Designing a minibinder for an Azospirillum DUF1330 protein

The target is the DUF1330 domain-containing protein from Azospirillum sp. TSO22-1.

Target sequence: MSAYIIVEADVHDPVAFEEYKKLSSEAVKRHGATFLVRGGAMHVLEGDWQPKRIVVLEFPSAEAAHAFYHSPEYEKAREARRHAAKLNIILVEGM

Starting binder: ESKRFDKYLDKLMNAIAKYKEYDSEFVMALLDIMSEAEEELDDEEMEELYEKAIEELKKIIKRGGGNKQVEKLLKYFEKKAEEYKRKRKQ

Here is the predicted structure of the unmutated complex.
């Protein structure tokens, strides 16, 4: 069953964030994930939520998504963004 | 070549025209455009796109729209343009 990692990012240092974008892309590829959404245009259809940047990753399983998030490759990416952005991240299991 | 280049040039110029404040959202928008372009454009086209972006940022600074983030972005784009220039080889 597919699983998804959904990221909401508030980026205050976009140039520094470029290193995170590079490292996270490498980690995504290494762990067999696919970017479904990466900072695409957003259109609020209902409600008060106005996220600044959304990323959606698709994984072949929840186990794979957990392995990605806790991997050394993603830890390196996380360190690169420590002072550049605030992220909220959830894992959502698919059908 | 020219259709894909024109697409990204239009995106760049529209982003510059859209923003009244040259804050992190403006900087992020330009960076995202360049990242998308790098997936489709060749090295010569990328060098040209970065050079256009550099020109526009310098105009912003000259008009008094400069700030730390715009200056940091300008330096980053200058580095990128030089990298693509070196890849082109004589």
């Amino acid at each position: 069953m597919s699983a998804y990692i959904i990221v909401e990012a508030d980026v205050h240092d976009p140039v520094a964030f470029e290193e995170y974008k590079k490292l996270s892309s490498e980690a995504v590829k290494r762990h067999g994930a696919t970017f479904l959404v990466r900072g695409g245009a957003m259109h609020v259809l209902e409600g008060d939520w106005q996220p600044k940047r959304i990323v959606v990753l698709e994984f072949p399983s929840a186990e794979a998504a957990h392995a990605f998030y806790h991997s050394p490759e993603y830890e390196k990416a996380r360190e690169a963004r420590r002072h550049a952005a605030k992220l909220n991240i959830i894992l959502v299991e698919g059908m | 070549e020219s259709k894909r280049f024109d697409k990204y040039l239009d995106k760049l110029m529209n982003a510059i025209a859209k923003y009244k404040e040259y804050d992190s959202e403006f900087v992020m928008a330009l960076l995202d455009i360049m990242s998308e372009a790098e997936e489709e454009l060749d090295d010569e086209e990328m060098e040209e796109l970065y050079e256009k972006a550099i020109e526009e940022l310098k105009k912003i600074i000259k008009r008094g729209g400069g700030n730390k983030q715009v200056e940091k972005l300008l330096k980053y784009f200058e580095k990128k343009a030089e990298e693509y220039k070196r890849k082109r080889k004589q």

Every structure and outcome here comes from computer predictions of the complex, not from measurement.

1. What does F5Y, in the binder's first helix, do to the starting design? The predicted effect is neutral. Neither ring makes steady contact with the target, so the added hydroxyl has no partner there. The starting design remains the current lead.

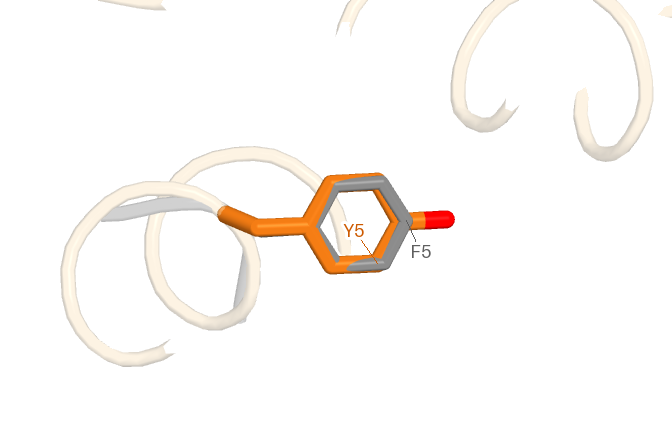
Close-up of F5Y, with the old side chain gray and the new one orange; target residues, blue in these views, are too distant to appear. These views use one predicted model apiece and draw its polar contacts as dashes; the text follows the consensus of the predictions, so the two can differ.

2. How does L31V/E55K, in helices 2 and 3, fare? It has a strongly negative predicted effect. Binder L31 lies against target P14, V15 and E18, whereas the shorter valine reaches only E18. Position 55 has no lasting target contact with either charge. Lost nonpolar packing is a plausible cause, though the mutations are not separated.

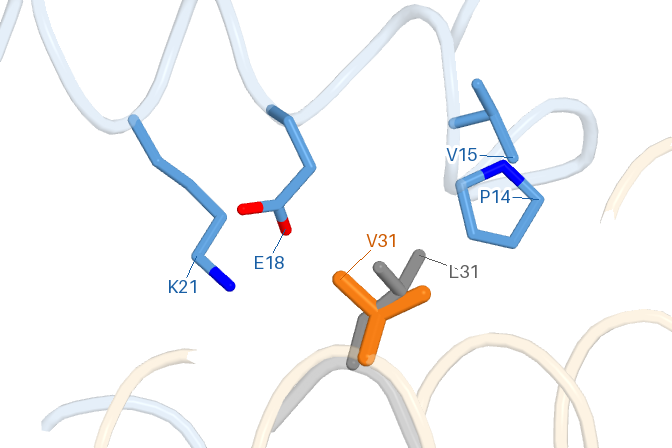
L31V with target P14, V15, E18 and K21.

3. What follows from K72L/L73F in helix 4? The predicted effect is strongly negative. Binder K72 forms a salt bridge with target D13 and rests against target V15; uncharged leucine keeps neither contact. Position 73 only grazes V15 before and after. The lost charge pair may matter, but so may the bulkier ring.

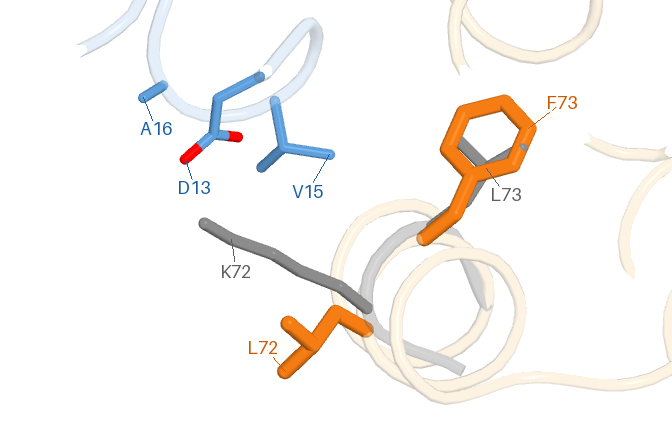
K72L/L73F with target D13, V15 and A16.

4. What about Q69R/K72M, also in helix 4? Here the predicted effect is sharply negative, and the binder cannot be placed reliably on the target. Binder Q69 originally brushes target H12 and P14. Methionine at 72 retains length but lacks the charge that pairs with target D13, although either mutation could be responsible.

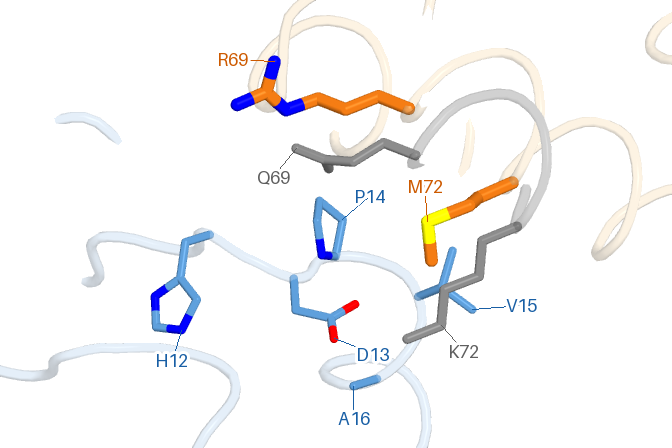
Q69R/K72M with target H12, D13, P14, V15 and A16.

5. How does L31K/K72E compare with the current lead? Its predicted effect is strongly negative, with no dependable binding arrangement. In the lead's geometry, lysine would bring a charge against target P14 and V15, and glutamate would face the like charge of target D13. Both seem unfavorable, but their shares are unknown.

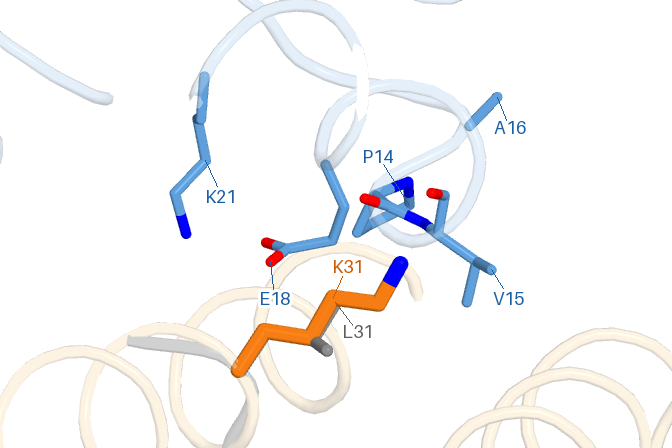
L31K, overlaid on the earlier design's pose, with target P14, V15, A16, E18 and K21.

6. What happens with V27Y/M28D in helix 2? A large negative effect is predicted, and the binder's placement becomes uncertain. Binder V27 normally touches target P14, while M28 nestles among target V11, P14, F17 and R53. A short, charged aspartate probably suits that largely nonpolar patch poorly, and tyrosine may crowd the proline.

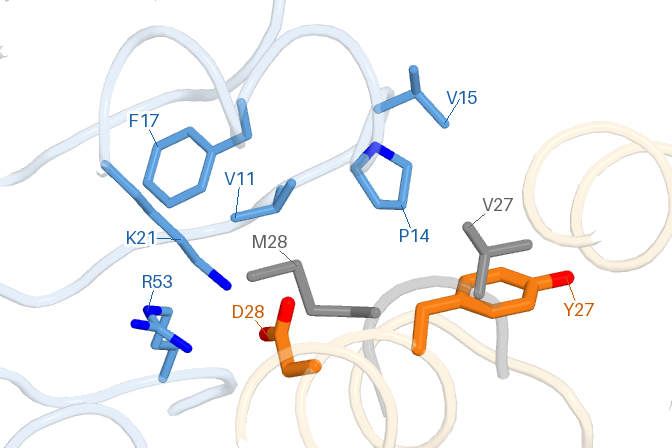
V27Y/M28D with target V11, P14, V15, F17, K21 and R53.

7. What comes of E25A/Y76F, in helices 2 and 4? The predicted effect is neutral, and the current lead stays. Alanine gives up the salt bridge from binder E25 to target K52, while phenylalanine preserves tyrosine's packing against target V15 and E18. That bridge appears dispensable, unless the mutations offset each other.

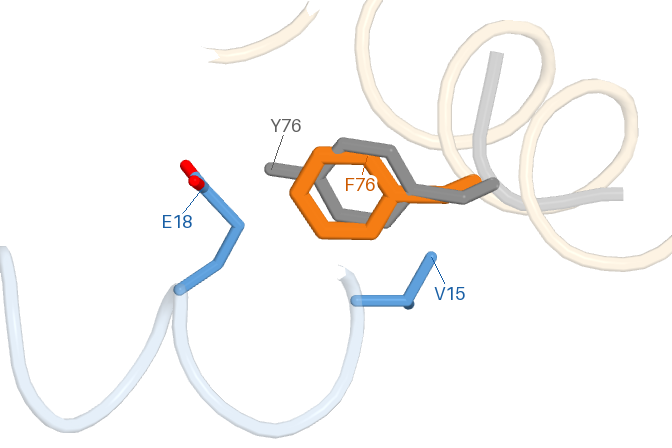
Y76F with target V15 and E18.

8. What does R4K do in helix 1? It is predicted to be neutral. Both side chains are positively charged and neither engages the target steadily, so the mutation is not kept.

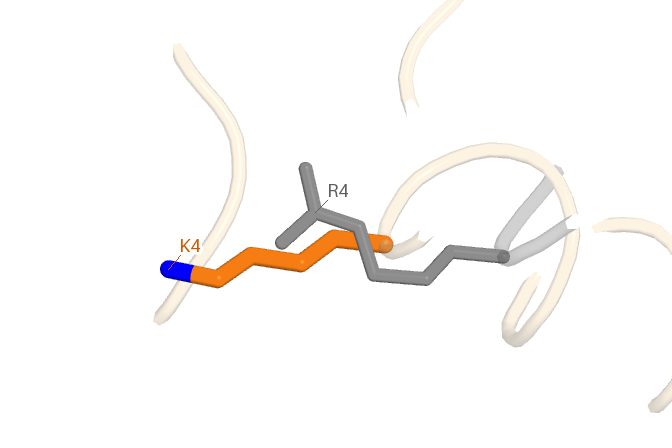
R4K, with no target residue near enough to draw.

9. How does V27F/M28W fare in helix 2? The predicted effect is heavily negative, and no trustworthy pose emerges. Binder V27 and M28 both lean on target P14 in the current lead. The replacements are still hydrophobic but much larger, suggesting that this surface cannot accommodate both rings.

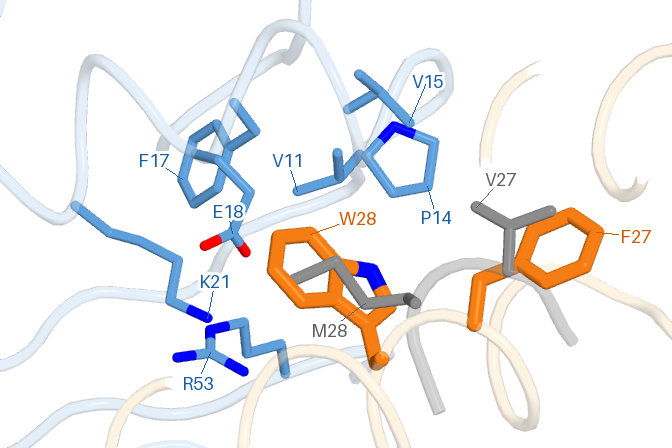
V27F/M28W with target V11, P14, V15, F17, E18, K21 and R53.

10. What does Y76F do by itself? On its own, the predicted effect is neutral. Either ring lies against target V15 and E18, so the hydroxyl seems unnecessary. This also supports reading E25A in design 7 as harmless. The current lead keeps tyrosine.

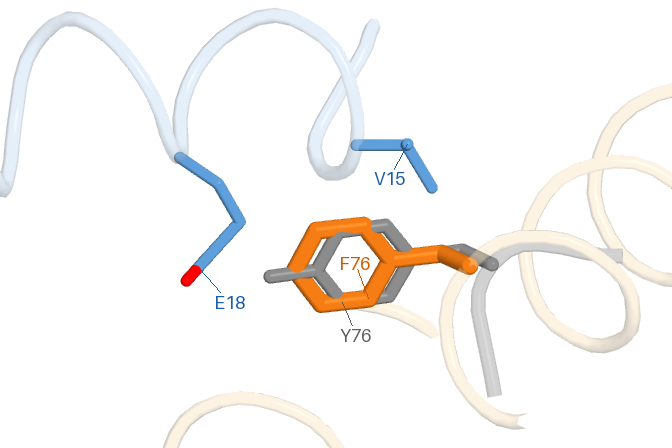
Y76F with target V15 and E18.

11. What results from E25D/D32G in helix 2? The predicted effect is negative. The shorter binder D25 hardly reaches target K52, and glycine loses the salt bridges from binder D32 to target K21 and R53. Binder M28 also slips off target F17. Since the K52 bridge looks expendable, D32G is the likelier cause, and glycine may also loosen the helix.

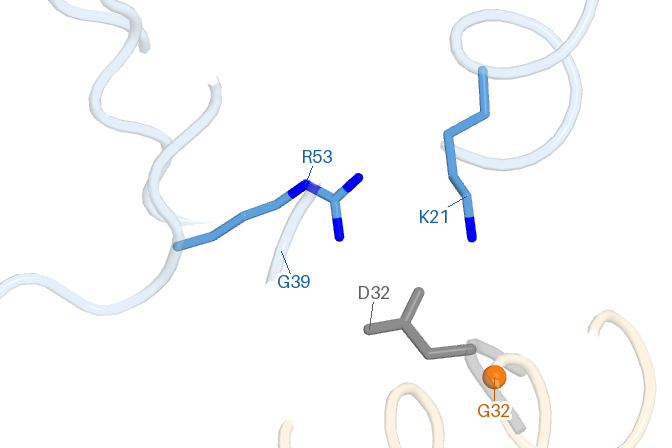
D32G with target K21, G39 and R53.

12. How does S24A, in helix 2, compare? Its predicted effect is positive, and it becomes the current lead. Serine and alanine both sit against target P14, so the contact pattern does not explain the gain. A methyl group may suit the nonpolar proline ring better than a hydroxyl does, and alanine generally favors helices.

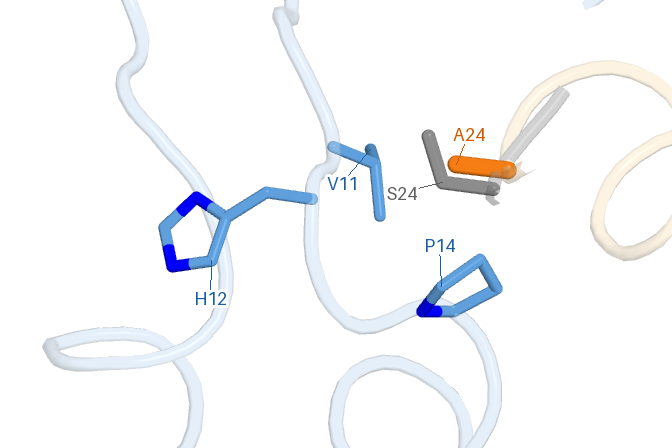
S24A with target V11, H12 and P14.

13. What does S35D/K72R, in helices 2 and 4, do to that lead? A positive effect is predicted, and both mutations join S24A in the current lead. Binder S35 only skims target E18 and K21; aspartate forms a salt bridge with K21, despite sitting near the like charge of E18. Arginine retains lysine's bridge to target D13 and packing against V15. Either mutation, or both, could supply the gain.

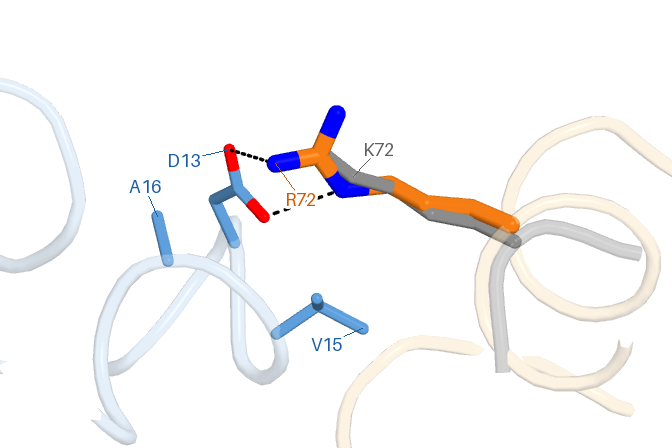
K72R with target D13, V15 and A16.

14. What happens with F5Y/V27A, in helices 1 and 2? The predicted effect is positive, and the current lead takes on both. Binder Y5 still has no steady target partner. Alanine keeps valine's contact with target P14, and binder Y76 regains a contact with target E18 that had lapsed. F5Y alone was neutral on the starting design, which points to V27A: a smaller side chain may let the helix settle closer.

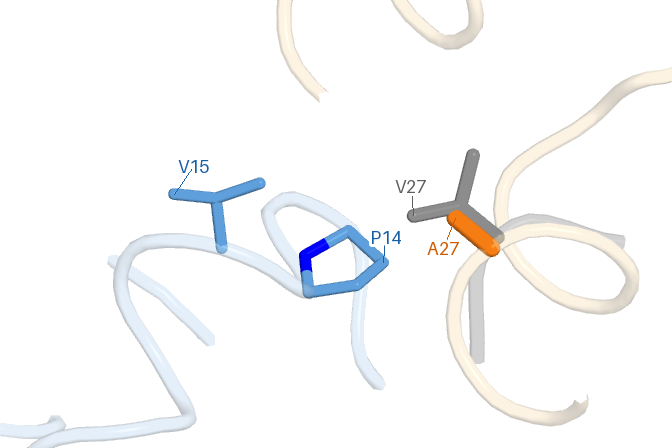
V27A with target P14 and V15.

15. How does D35L/Y76F fare? This pair has a negative predicted effect. Leucine touches target K21 but cannot make aspartate's salt bridge, while the ring at 76 stays against target V15 and E18. Because Y76F was neutral earlier, the lost charge at binder position 35 is the probable cost.

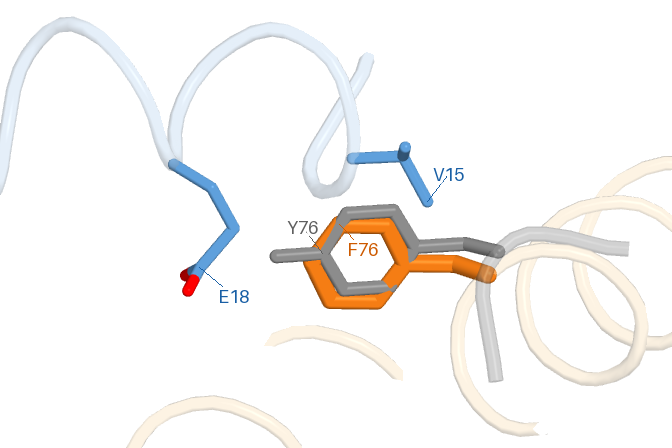
Y76F with target V15 and E18.

16. What follows from M28Y/D32Q in helix 2? The predicted effect is strongly negative. Tyrosine keeps methionine's partners and adds target K21, but glutamine replaces the salt bridges to target K21 and R53 with a hydrogen bond to K21. Binder A24 picks up target H12, while binder E25 loses its bridge to target K52 and binder Y76 leaves target E18. The ring may shift the helix and the lost charge may weaken its hold; the two cannot be disentangled.

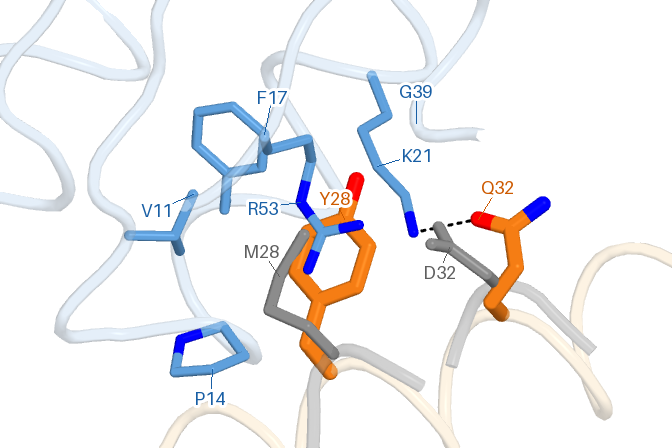
M28Y/D32Q with target V11, P14, F17, K21, G39 and R53.

17. What about L31Y/D32Q, also in helix 2? Its predicted effect is strongly negative, leaving no reliable model of the bound state. In the current lead, binder L31 fits against target P14 and E18, where tyrosine may be too bulky. Glutamine again removes the charge facing target K21 and R53, so the ring cannot be singled out.

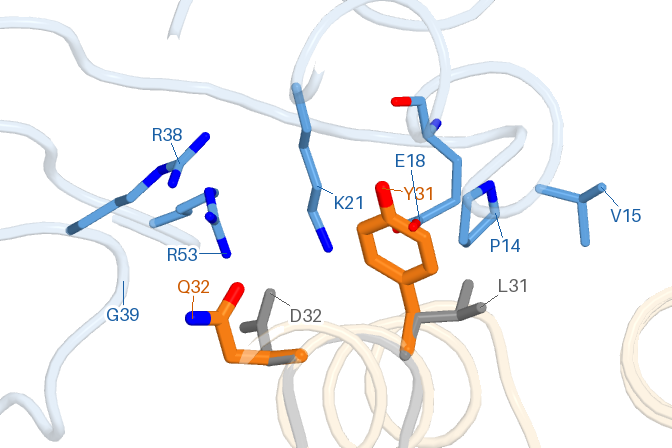
L31Y/D32Q, overlaid on the earlier design's pose, with target P14, V15, E18, K21, R38, G39 and R53.

18. How does E25K/L31I, in the same helix, compare? The predicted effect is markedly negative. Binder K25 loses the bridge to target K52. Isoleucine keeps target P14 and E18 and adds V15, while binder A24 gains target H12 and binder M28 gains target K21. These contacts hardly explain so large a drop. Repulsion from K52 or isoleucine's branching near the backbone might contribute.

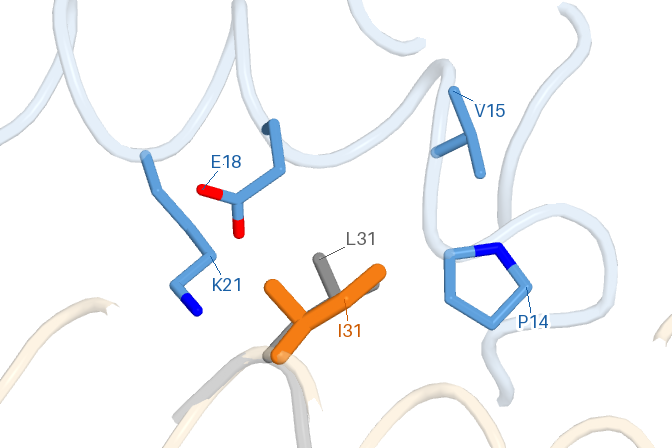
L31I with target P14, V15, E18 and K21.

The best design overall is design 14, carrying F5Y/S24A/V27A/S35D/K72R. It is predicted to bind far better than the start, with a confidently modelled interface in which binder Q69 also hydrogen-bonds to the backbone of target H12.

Final binder: ESKRYDKYLDKLMNAIAKYKEYDAEFAMALLDIMDEAEEELDDEEMEELYEKAIEELKKIIKRGGGNKQVERLLKYFEKKAEEYKRKRKQ

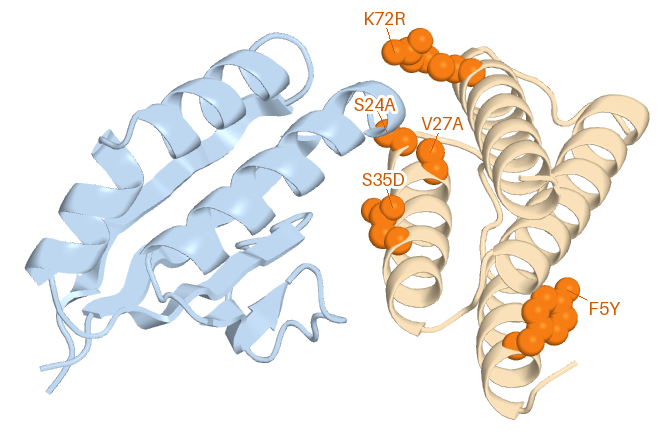
The whole final complex, with the target pale blue, the binder pale orange and side chains that differ from the start as orange spheres.

The predictions favor an interface carried by binder helices 2 and 4, with closely fitted nonpolar side chains around target P14. That means small alanines at binder positions 24 and 27, flexible methionine at 28 reaching target V11 and F17, and leucine at 31. Charges complete the fit: aspartate at 32 for target K21 and R53, aspartate at 35 for K21, and arginine or lysine at 72 for target D13. At binder position 76, either tyrosine or phenylalanine covers target V15 and E18, and the bridge from binder E25 appears optional.

The predictions disfavor designs with aromatic rings at binder positions 27, 28 or 31, a charge at 28 or 31, valine or isoleucine at 31, lysine at 25, or loss of the charge at 32, 35 or 72. These cautions all come from paired mutations, so each is less certain for a single position.